How can an antibody grip a site where greasy helical side chains lie among charged ones, next to a polar loop? It must cover the nonpolar surface while giving partners to any polar groups it takes away from water. The target posing this problem is an anti-sigma factor antagonist from Actinoplanes.

Target sequence: MHGFPERVILDVGVRECGEDAVLISVAGEVDGDNCAELRSRLTGHDARHVTLDLDALTFIGSAGVRELLYCREVVEQLGGTLMISRAHENVRQILTLCGLTELLASPQYDRN

Starting antibody Fv: VH: EVQLVESGGGLVQPGGSLRLSCAASGFTRSNFWMHWVRQAPGKGLEWVARIISSTGDTRYADSVKGRFTISADTSKNTAYLQMNSLRAEDTAVYYCARIGAGRGELGVGLAYWGQGTLVTVSS VL: DIQMTQSPSSLSASVGDRVTITCRASQDISKNLLHYLAWYQQKPGKAPKLLIYWADELQSGVPSRFSGSGSGTDFTLTISSLQPEDFATYYCQQFRSFPLTFGQGTKVEIK

Predicted complex (target, then binder):
């Protein structure tokens, strides 16, 4: 058996939707060890309106949640918005328990 | 390189008017928001006003409401502070300042400051 | 309005000392995981310089001897080993609600 890396794998895609909106897809897991990469991708654009597609995100820890909240506060200061378009129930529950239901565009029950 | 440059300060009589400018350069976003913060001689910092250029939303300290007007010209990346009915207590160095938002930055603290322009209100 | 009170108003310390400055808000300035507090350094004749935002996030280019902590109404700026260039006045600032407000400042003098 090949040695698998034991570190958490994070993959972030960014698609610009015109000059003022981006769609950011996040896959894998976000924790304290890789949240800096998430921060870099959340801010690596000029758009004020950010939509996160979290359909492939399996875990997000408190460090990752802080990054999402920082981004929301920054884009709102810019006159924009941060929304989550898709997320599995486990991620939605984490966001809800952290008091972050306003990031969710709508309830997502059976995504994939 | 990011720069904020204030101008327009000077000596004015009580009841007079001045218009301050804050020219911004080197920022990666075309929309901007700007704060004015002042500091009376030997005193601490006092927030004065803020504008969000994309929405035109403005906020003012109570001490300046009705007398000061913040505005912006996004085509010039410049914010303005029109100061009317000036009083002796408005004497201060006026700084423009901007949050650290943009590429690689997620701060809402005032990361960028100009060097200030002095306004003296005296008879 | 949220009043910000710093302690002490001034202090004198030697190079290498650990320095602690506190800041108290008159109202809770935290929401969820966010702490709406920043720290600034200002040297005579210069504009303020941002050190810390979100209570504990170090601004780019700021030396790691600076750190921030706290939540709710009580916050602390720590300089772990004071250097000669750290002579300055330090301000805390809340950005939870308008009007934005600063503490009265803490002057740090090097012996």

Every structure and outcome here is computed, and nothing is measured in a laboratory. Numbering runs sequentially along each chain. Binder residues are marked VH or VL, and unmarked residues are the target's. Each candidate is built from and compared with the template, the best design so far.

Is predicted complex formation favoured or disfavoured by VH Arg29→Leu + VH Gly102→Arg?

Result: Favoured. VH Leu29 gives up the old arginine's contacts with His45, Asp46 and Leu78. In CDR-H3, where glycine only grazed Thr43, VH Arg102 hydrogen-bonds to the backbone of His45 and Asp46. Arginine may reach this loop's carbonyls better from there, though neither mutation is tested alone. Both enter the template.

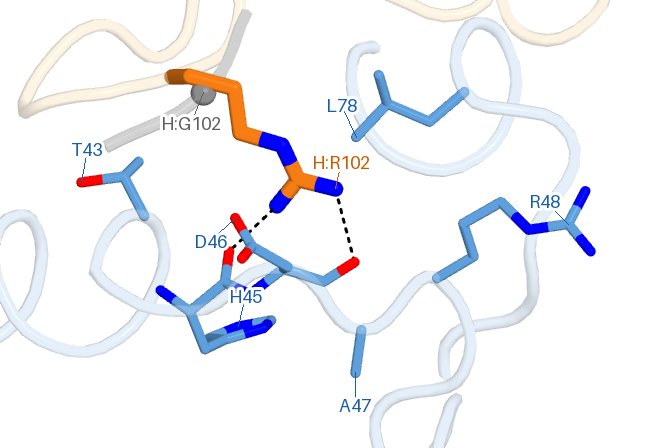
VH Gly102→Arg, old residue gray and new orange, with target residues including His45 and Asp46 in blue. In every panel, a dashed line is a polar contact in that particular model; only those that persist from model to model count as bonds in the text.

Would you expect VH Trp33→Ala to be a gain or a loss for binding?

Result: Seemingly a large gain, as modelled. The CDR-H1 tryptophan lies against Gln77, which alanine hardly reaches. However, VH Ile52 now meets Gln77, VH Ser54 bonds to Arg48, and VH Thr55 touches Gly79. Removing the bulky ring probably lets CDR-H2 settle closer. The template takes this mutation.

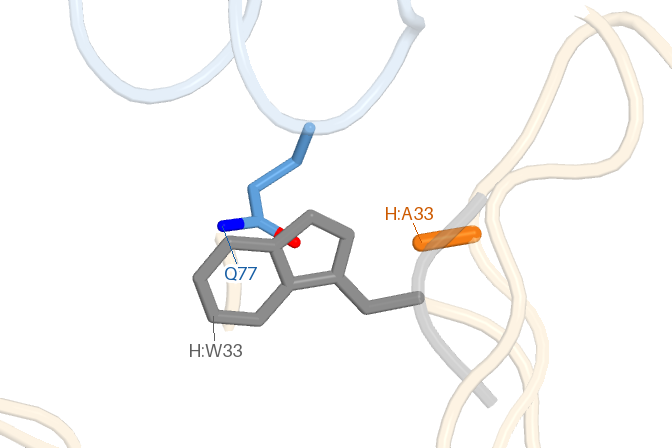
VH Trp33→Ala beside target Gln77.

Up, down, or flat: predicted binding after VL Leu34→Arg + VL Trp54→Met?

Result: Sharply down. In the template, both residues cover Tyr70 and Glu73, and the leucine also meets Leu69. The candidate cannot be placed reliably, so its contacts are unknown. Adding charge and removing a broad ring plausibly spoils the fit against this helix.

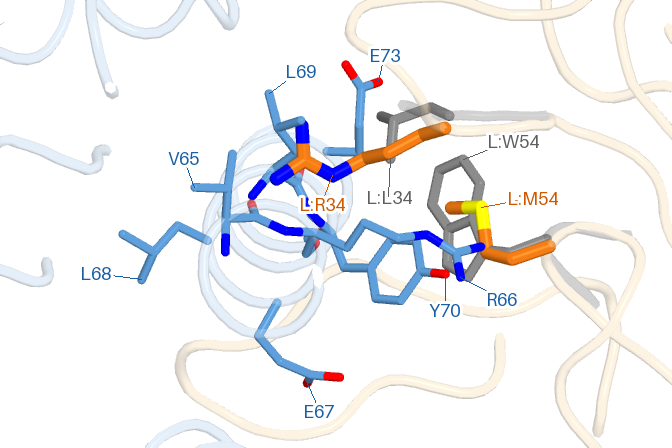
VL Leu34→Arg + VL Trp54→Met, overlaid on the template's pose near target Leu69, Tyr70 and Glu73.

Does VH Asn31→Phe + VH Arg50→Gln favour or disfavour the modelled complex?

Result: Neither; formation is about the same. VH Phe31 rests against Arg48, which asparagine only brushed, and VH Gln50 preserves arginine's hydrogen bond to Gln77. That bond apparently needs no positive charge. The template stays.

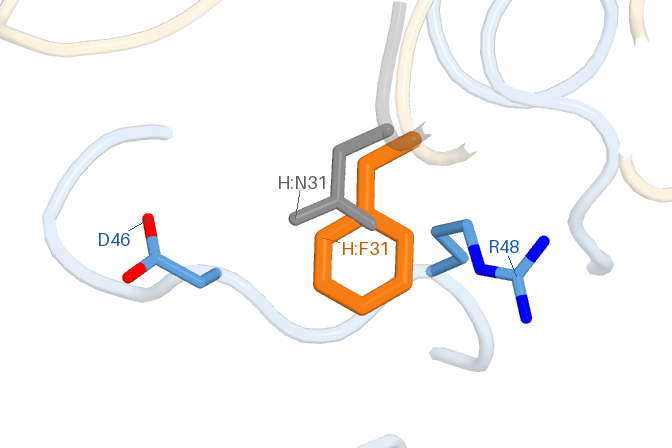
VH Asn31→Phe with target Asp46 and Arg48.

In your view, is VH Asn31→Glu + VH Arg50→Asn a predicted gain or loss?

Result: Seemingly a loss. The shorter VH Asn50 drops the hydrogen bond to Gln77, while VH Glu31, still marginal to the interface, brings negative charge near Asp46. Either lost reach or repulsion could be responsible.

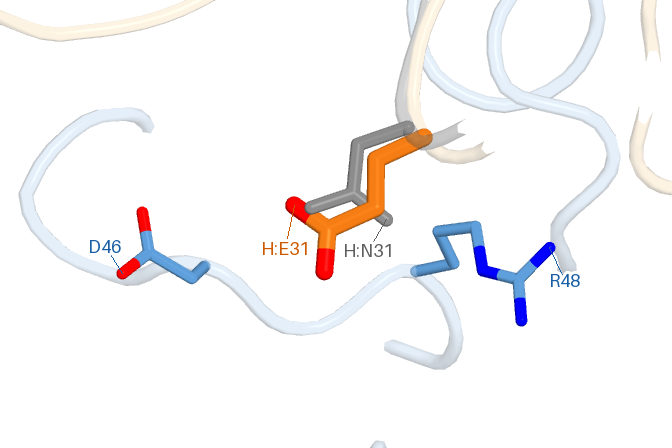
VH Asn31→Glu with target Asp46 and Arg48.

Does computed binding go up, go down or stay flat after VH Gly104→Tyr + VL Tyr36→Phe?

Result: Far down. The template's glycine bonds to Thr43 through its backbone, and VL Tyr36 bonds to Glu73. No trustworthy arrangement emerges for the candidate. A ring may crowd CDR-H3, and phenylalanine lacks the hydroxyl that suits a carboxylate.

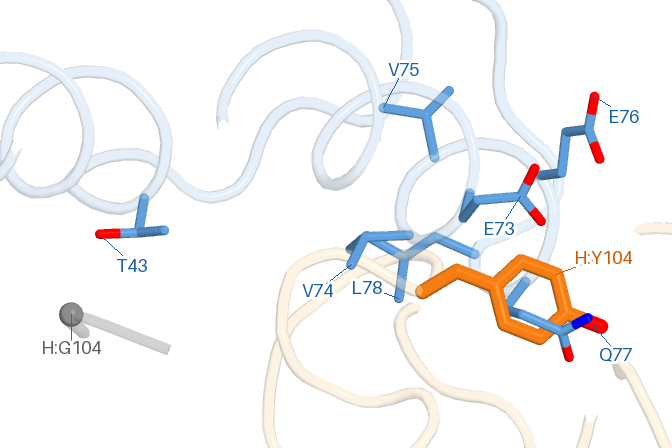
VH Gly104→Tyr, overlaid on the template's pose, with target residues including Thr43 and Val74.

Is complex formation predicted to be favoured or disfavoured by VH Ile52→Arg + VH Arg103→Pro?

Result: Strongly disfavoured. VH Arg103 hydrogen-bonds to the Thr43 backbone and forms a salt bridge with Asp46. Proline, with neither a charge nor a backbone NH, keeps none of these bonds. VH Arg52 trades packing against Gln77 for a bond to its backbone, while neighbouring contacts with Arg48 and Gly79 disappear. Either loop could account for the damage.

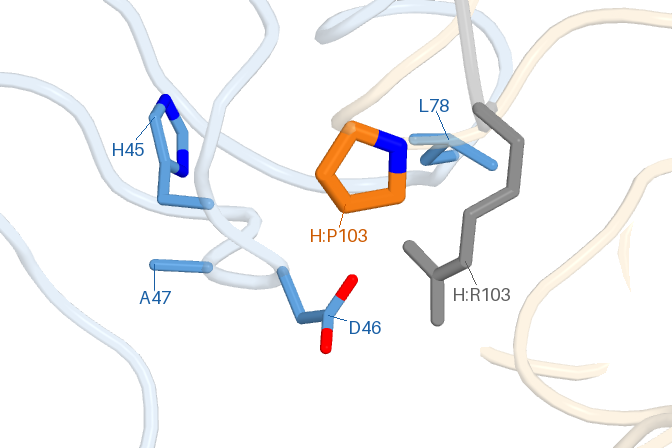
VH Arg103→Pro near target His45 and Asp46, with the template overlaid on the new pose.

Gain or loss: what would you predict for VH Arg50→Gly + VH Glu105→Pro?

Result: Seemingly a large loss. Glycine forfeits the bond to Gln77. VH Pro105 meets Tyr70, whereas glutamate only skimmed Thr43, but the binder shifts and sheds contacts with Arg48, Leu78 and Gly79. Glycine loosens a backbone and proline constrains it, so altered loop shapes are a possible cause.

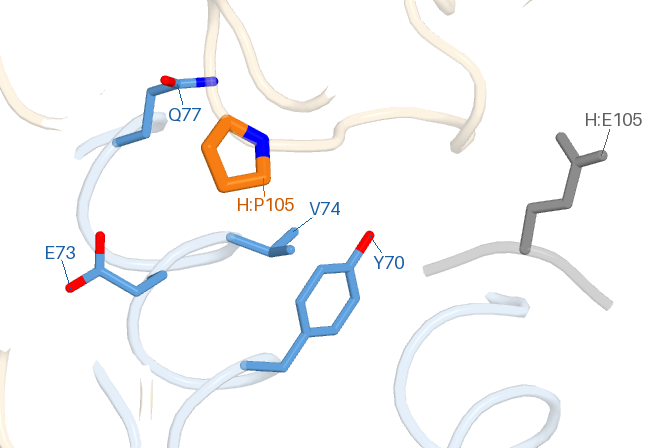
VH Glu105→Pro near target Tyr70 and Val74, with the template overlaid on the new pose.

Up, down, or flat: modelled binding after VH Ala101→Ile + VL Asp56→Leu?

Result: Steeply down. Isoleucine adds Val74 to alanine's contact with Leu78, and nearby packing rearranges. In CDR-L2, leucine abolishes the salt bridge with Arg66. The lost charge pair may outweigh the added packing, or isoleucine may itself be too bulky.

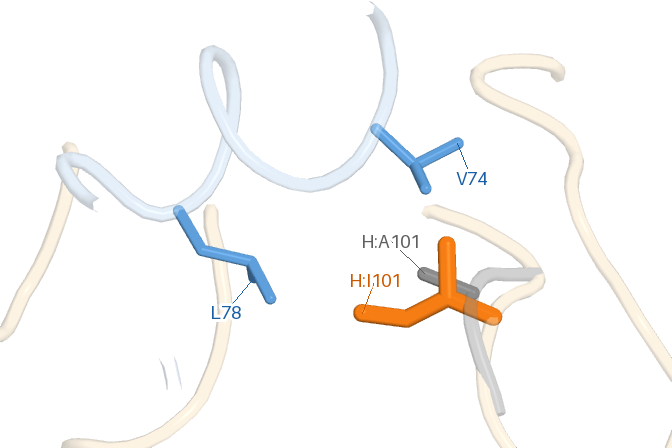
VH Ala101→Ile with target Val74 and Leu78.

Is the computed complex favoured or disfavoured by VH Leu106→Gly?

Result: Disfavoured. This CDR-H3 leucine nestles among Arg39, Thr43, Glu67, Tyr70, Cys71 and Val74, while glycine makes no lasting contact. The single mutation isolates the leucine's value, which probably comes from filling the space between helices.

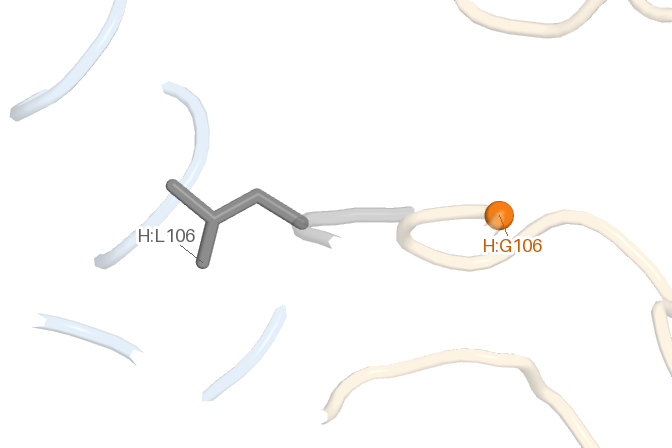
VH Leu106→Gly, with the template overlaid on the new pose.

Would you call VH Arg50→Tyr + VH Val108→Leu a gain or a loss for predicted binding?

Result: Seemingly a gain. VH Tyr50 lies against Gln77 instead of hydrogen-bonding to it, and VH Leu108 retains valine's partners, Val74 and Gln77. VH Asn31 and VH Ile52 gain packing as VH Phe32 and VH Thr55 lose theirs. The pair may enclose Gln77 more snugly, and both mutations join the template.

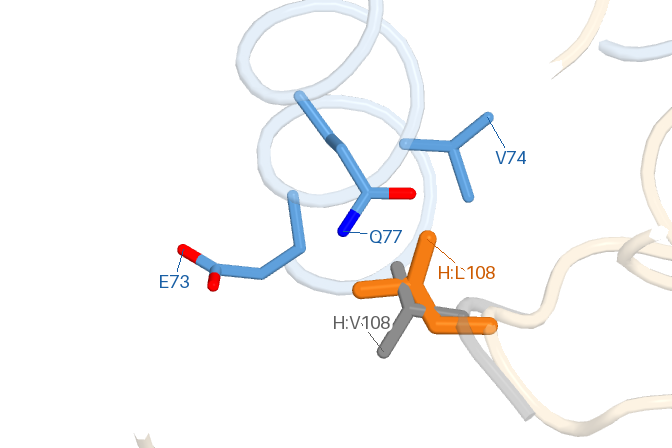
VH Val108→Leu with target Glu73, Val74 and Gln77.

Is expected binding up, down, or flat after VH Ile99→Gln + VH Glu105→Ser?

Result: Far down. Both positions have little contact with the target before or after, so their own contacts do not explain this. VH Arg102 and VH Arg103 lose bonds to the target's backbone, suggesting an indirect effect on CDR-H3 shape.

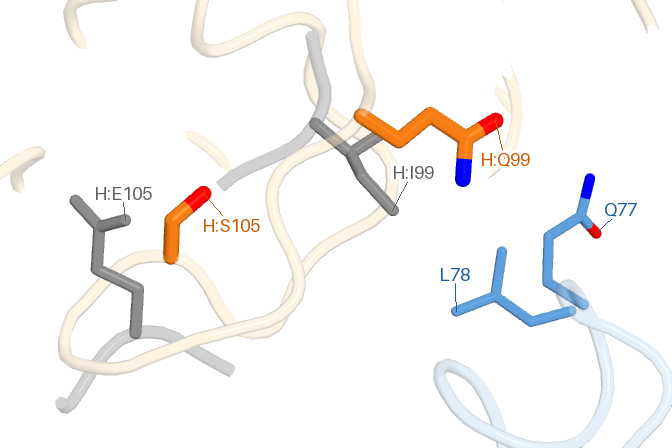
VH Ile99→Gln + VH Glu105→Ser with target Gln77 and Leu78.

Does VH Ser54→Thr favour or disfavour predicted complex formation?

Result: Neither; it is essentially unaffected. Both residues carry a hydroxyl and hydrogen-bond to Arg48, and the extra methyl seems merely tolerated. The template keeps serine.

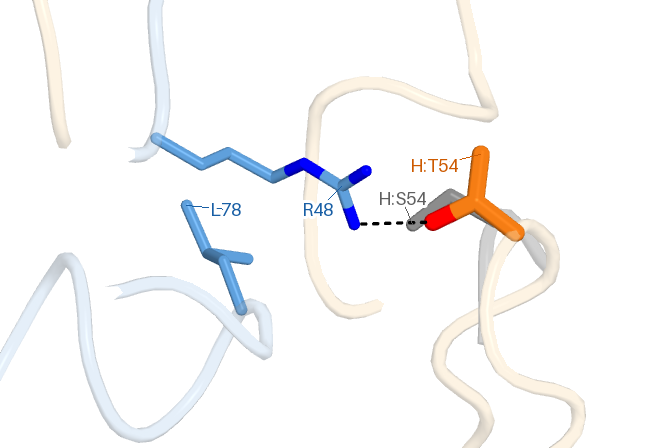
VH Ser54→Thr with target Arg48 and Leu78.

Do you expect a gain or a loss from VH Arg102→Lys + VH Gly104→Gln?

Result: Seemingly a loss in modelled binding. The template's arginine bonds to the backbone of His45, Asp46 and Ala47, whereas lysine holds only Ala47. Equal charge may be no substitute for arginine's spread of hydrogen-bond donors. Glutamine also loses glycine's backbone bond to Thr43, so the blame cannot be assigned to either alone.

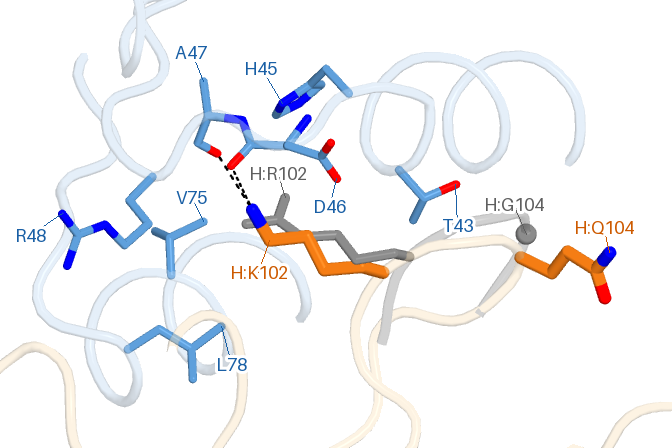
VH Arg102→Lys + VH Gly104→Gln near target Thr43, His45, Asp46 and Ala47.

Up, down, or flat: predicted binding after VL Leu33→Ala + VL Tyr36→Phe?

Result: Sharply down. Alanine surrenders the CDR-L1 leucine's hold on Val65, Arg66 and Leu69. Phenylalanine still touches Glu73 but loses the hydrogen bond, and a new salt bridge from VL Lys31 to Glu73 does not rescue the candidate. Lost nonpolar cover and the missing hydroxyl may both matter.

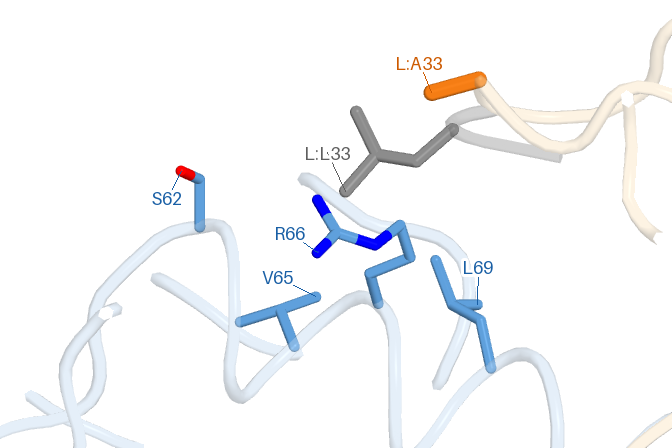
VL Leu33→Ala with target Ser62, Val65, Arg66 and Leu69.

The best design overall carries VH Arg29→Leu + VH Trp33→Ala + VH Arg50→Tyr + VH Gly102→Arg + VH Val108→Leu. It is predicted to bind far better than the start, with a confidently modelled interface.

Final sequence: VH: EVQLVESGGGLVQPGGSLRLSCAASGFTLSNFAMHWVRQAPGKGLEWVAYIISSTGDTRYADSVKGRFTISADTSKNTAYLQMNSLRAEDTAVYYCARIGARRGELGLGLAYWGQGTLVTVSS VL: DIQMTQSPSSLSASVGDRVTITCRASQDISKNLLHYLAWYQQKPGKAPKLLIYWADELQSGVPSRFSGSGSGTDFTLTISSLQPEDFATYYCQQFRSFPLTFGQGTKVEIK

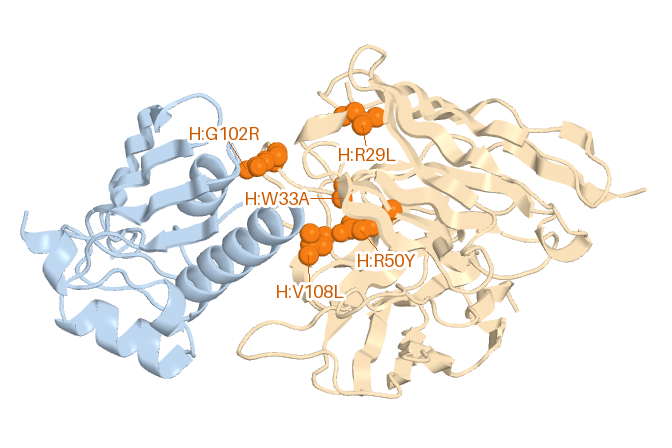
The final complex, target pale blue and binder pale orange, with side chains that differ from the start as orange spheres.

Along the helices, the predictions favour nonpolar and aromatic cover: VH Leu106 beside Tyr70 and Val74, VH Tyr50, VH Ile52 and VH Leu108 around Gln77, and VL Leu33, VL Leu34 and VL Trp54 from Val65 to Glu73. For the stretch from Thr43 to Ala47, they favour arginines at VH 102 and VH 103, followed by glycine. Charged target residues are matched by polar partners: VL Asp56 for Arg66, VL Glu57 for Arg39, VL Tyr36 for Glu73, and a small hydroxyl-bearing residue at VH 54 for Arg48.

The clearest preferences, drawn from single mutations, are alanine over tryptophan at VH 33 and leucine over glycine at VH 106. Paired mutations argue more tentatively against putting charge into the nonpolar cover, stripping away polar partners, or disturbing residues that may shape CDR-H3 even though they scarcely touch the target.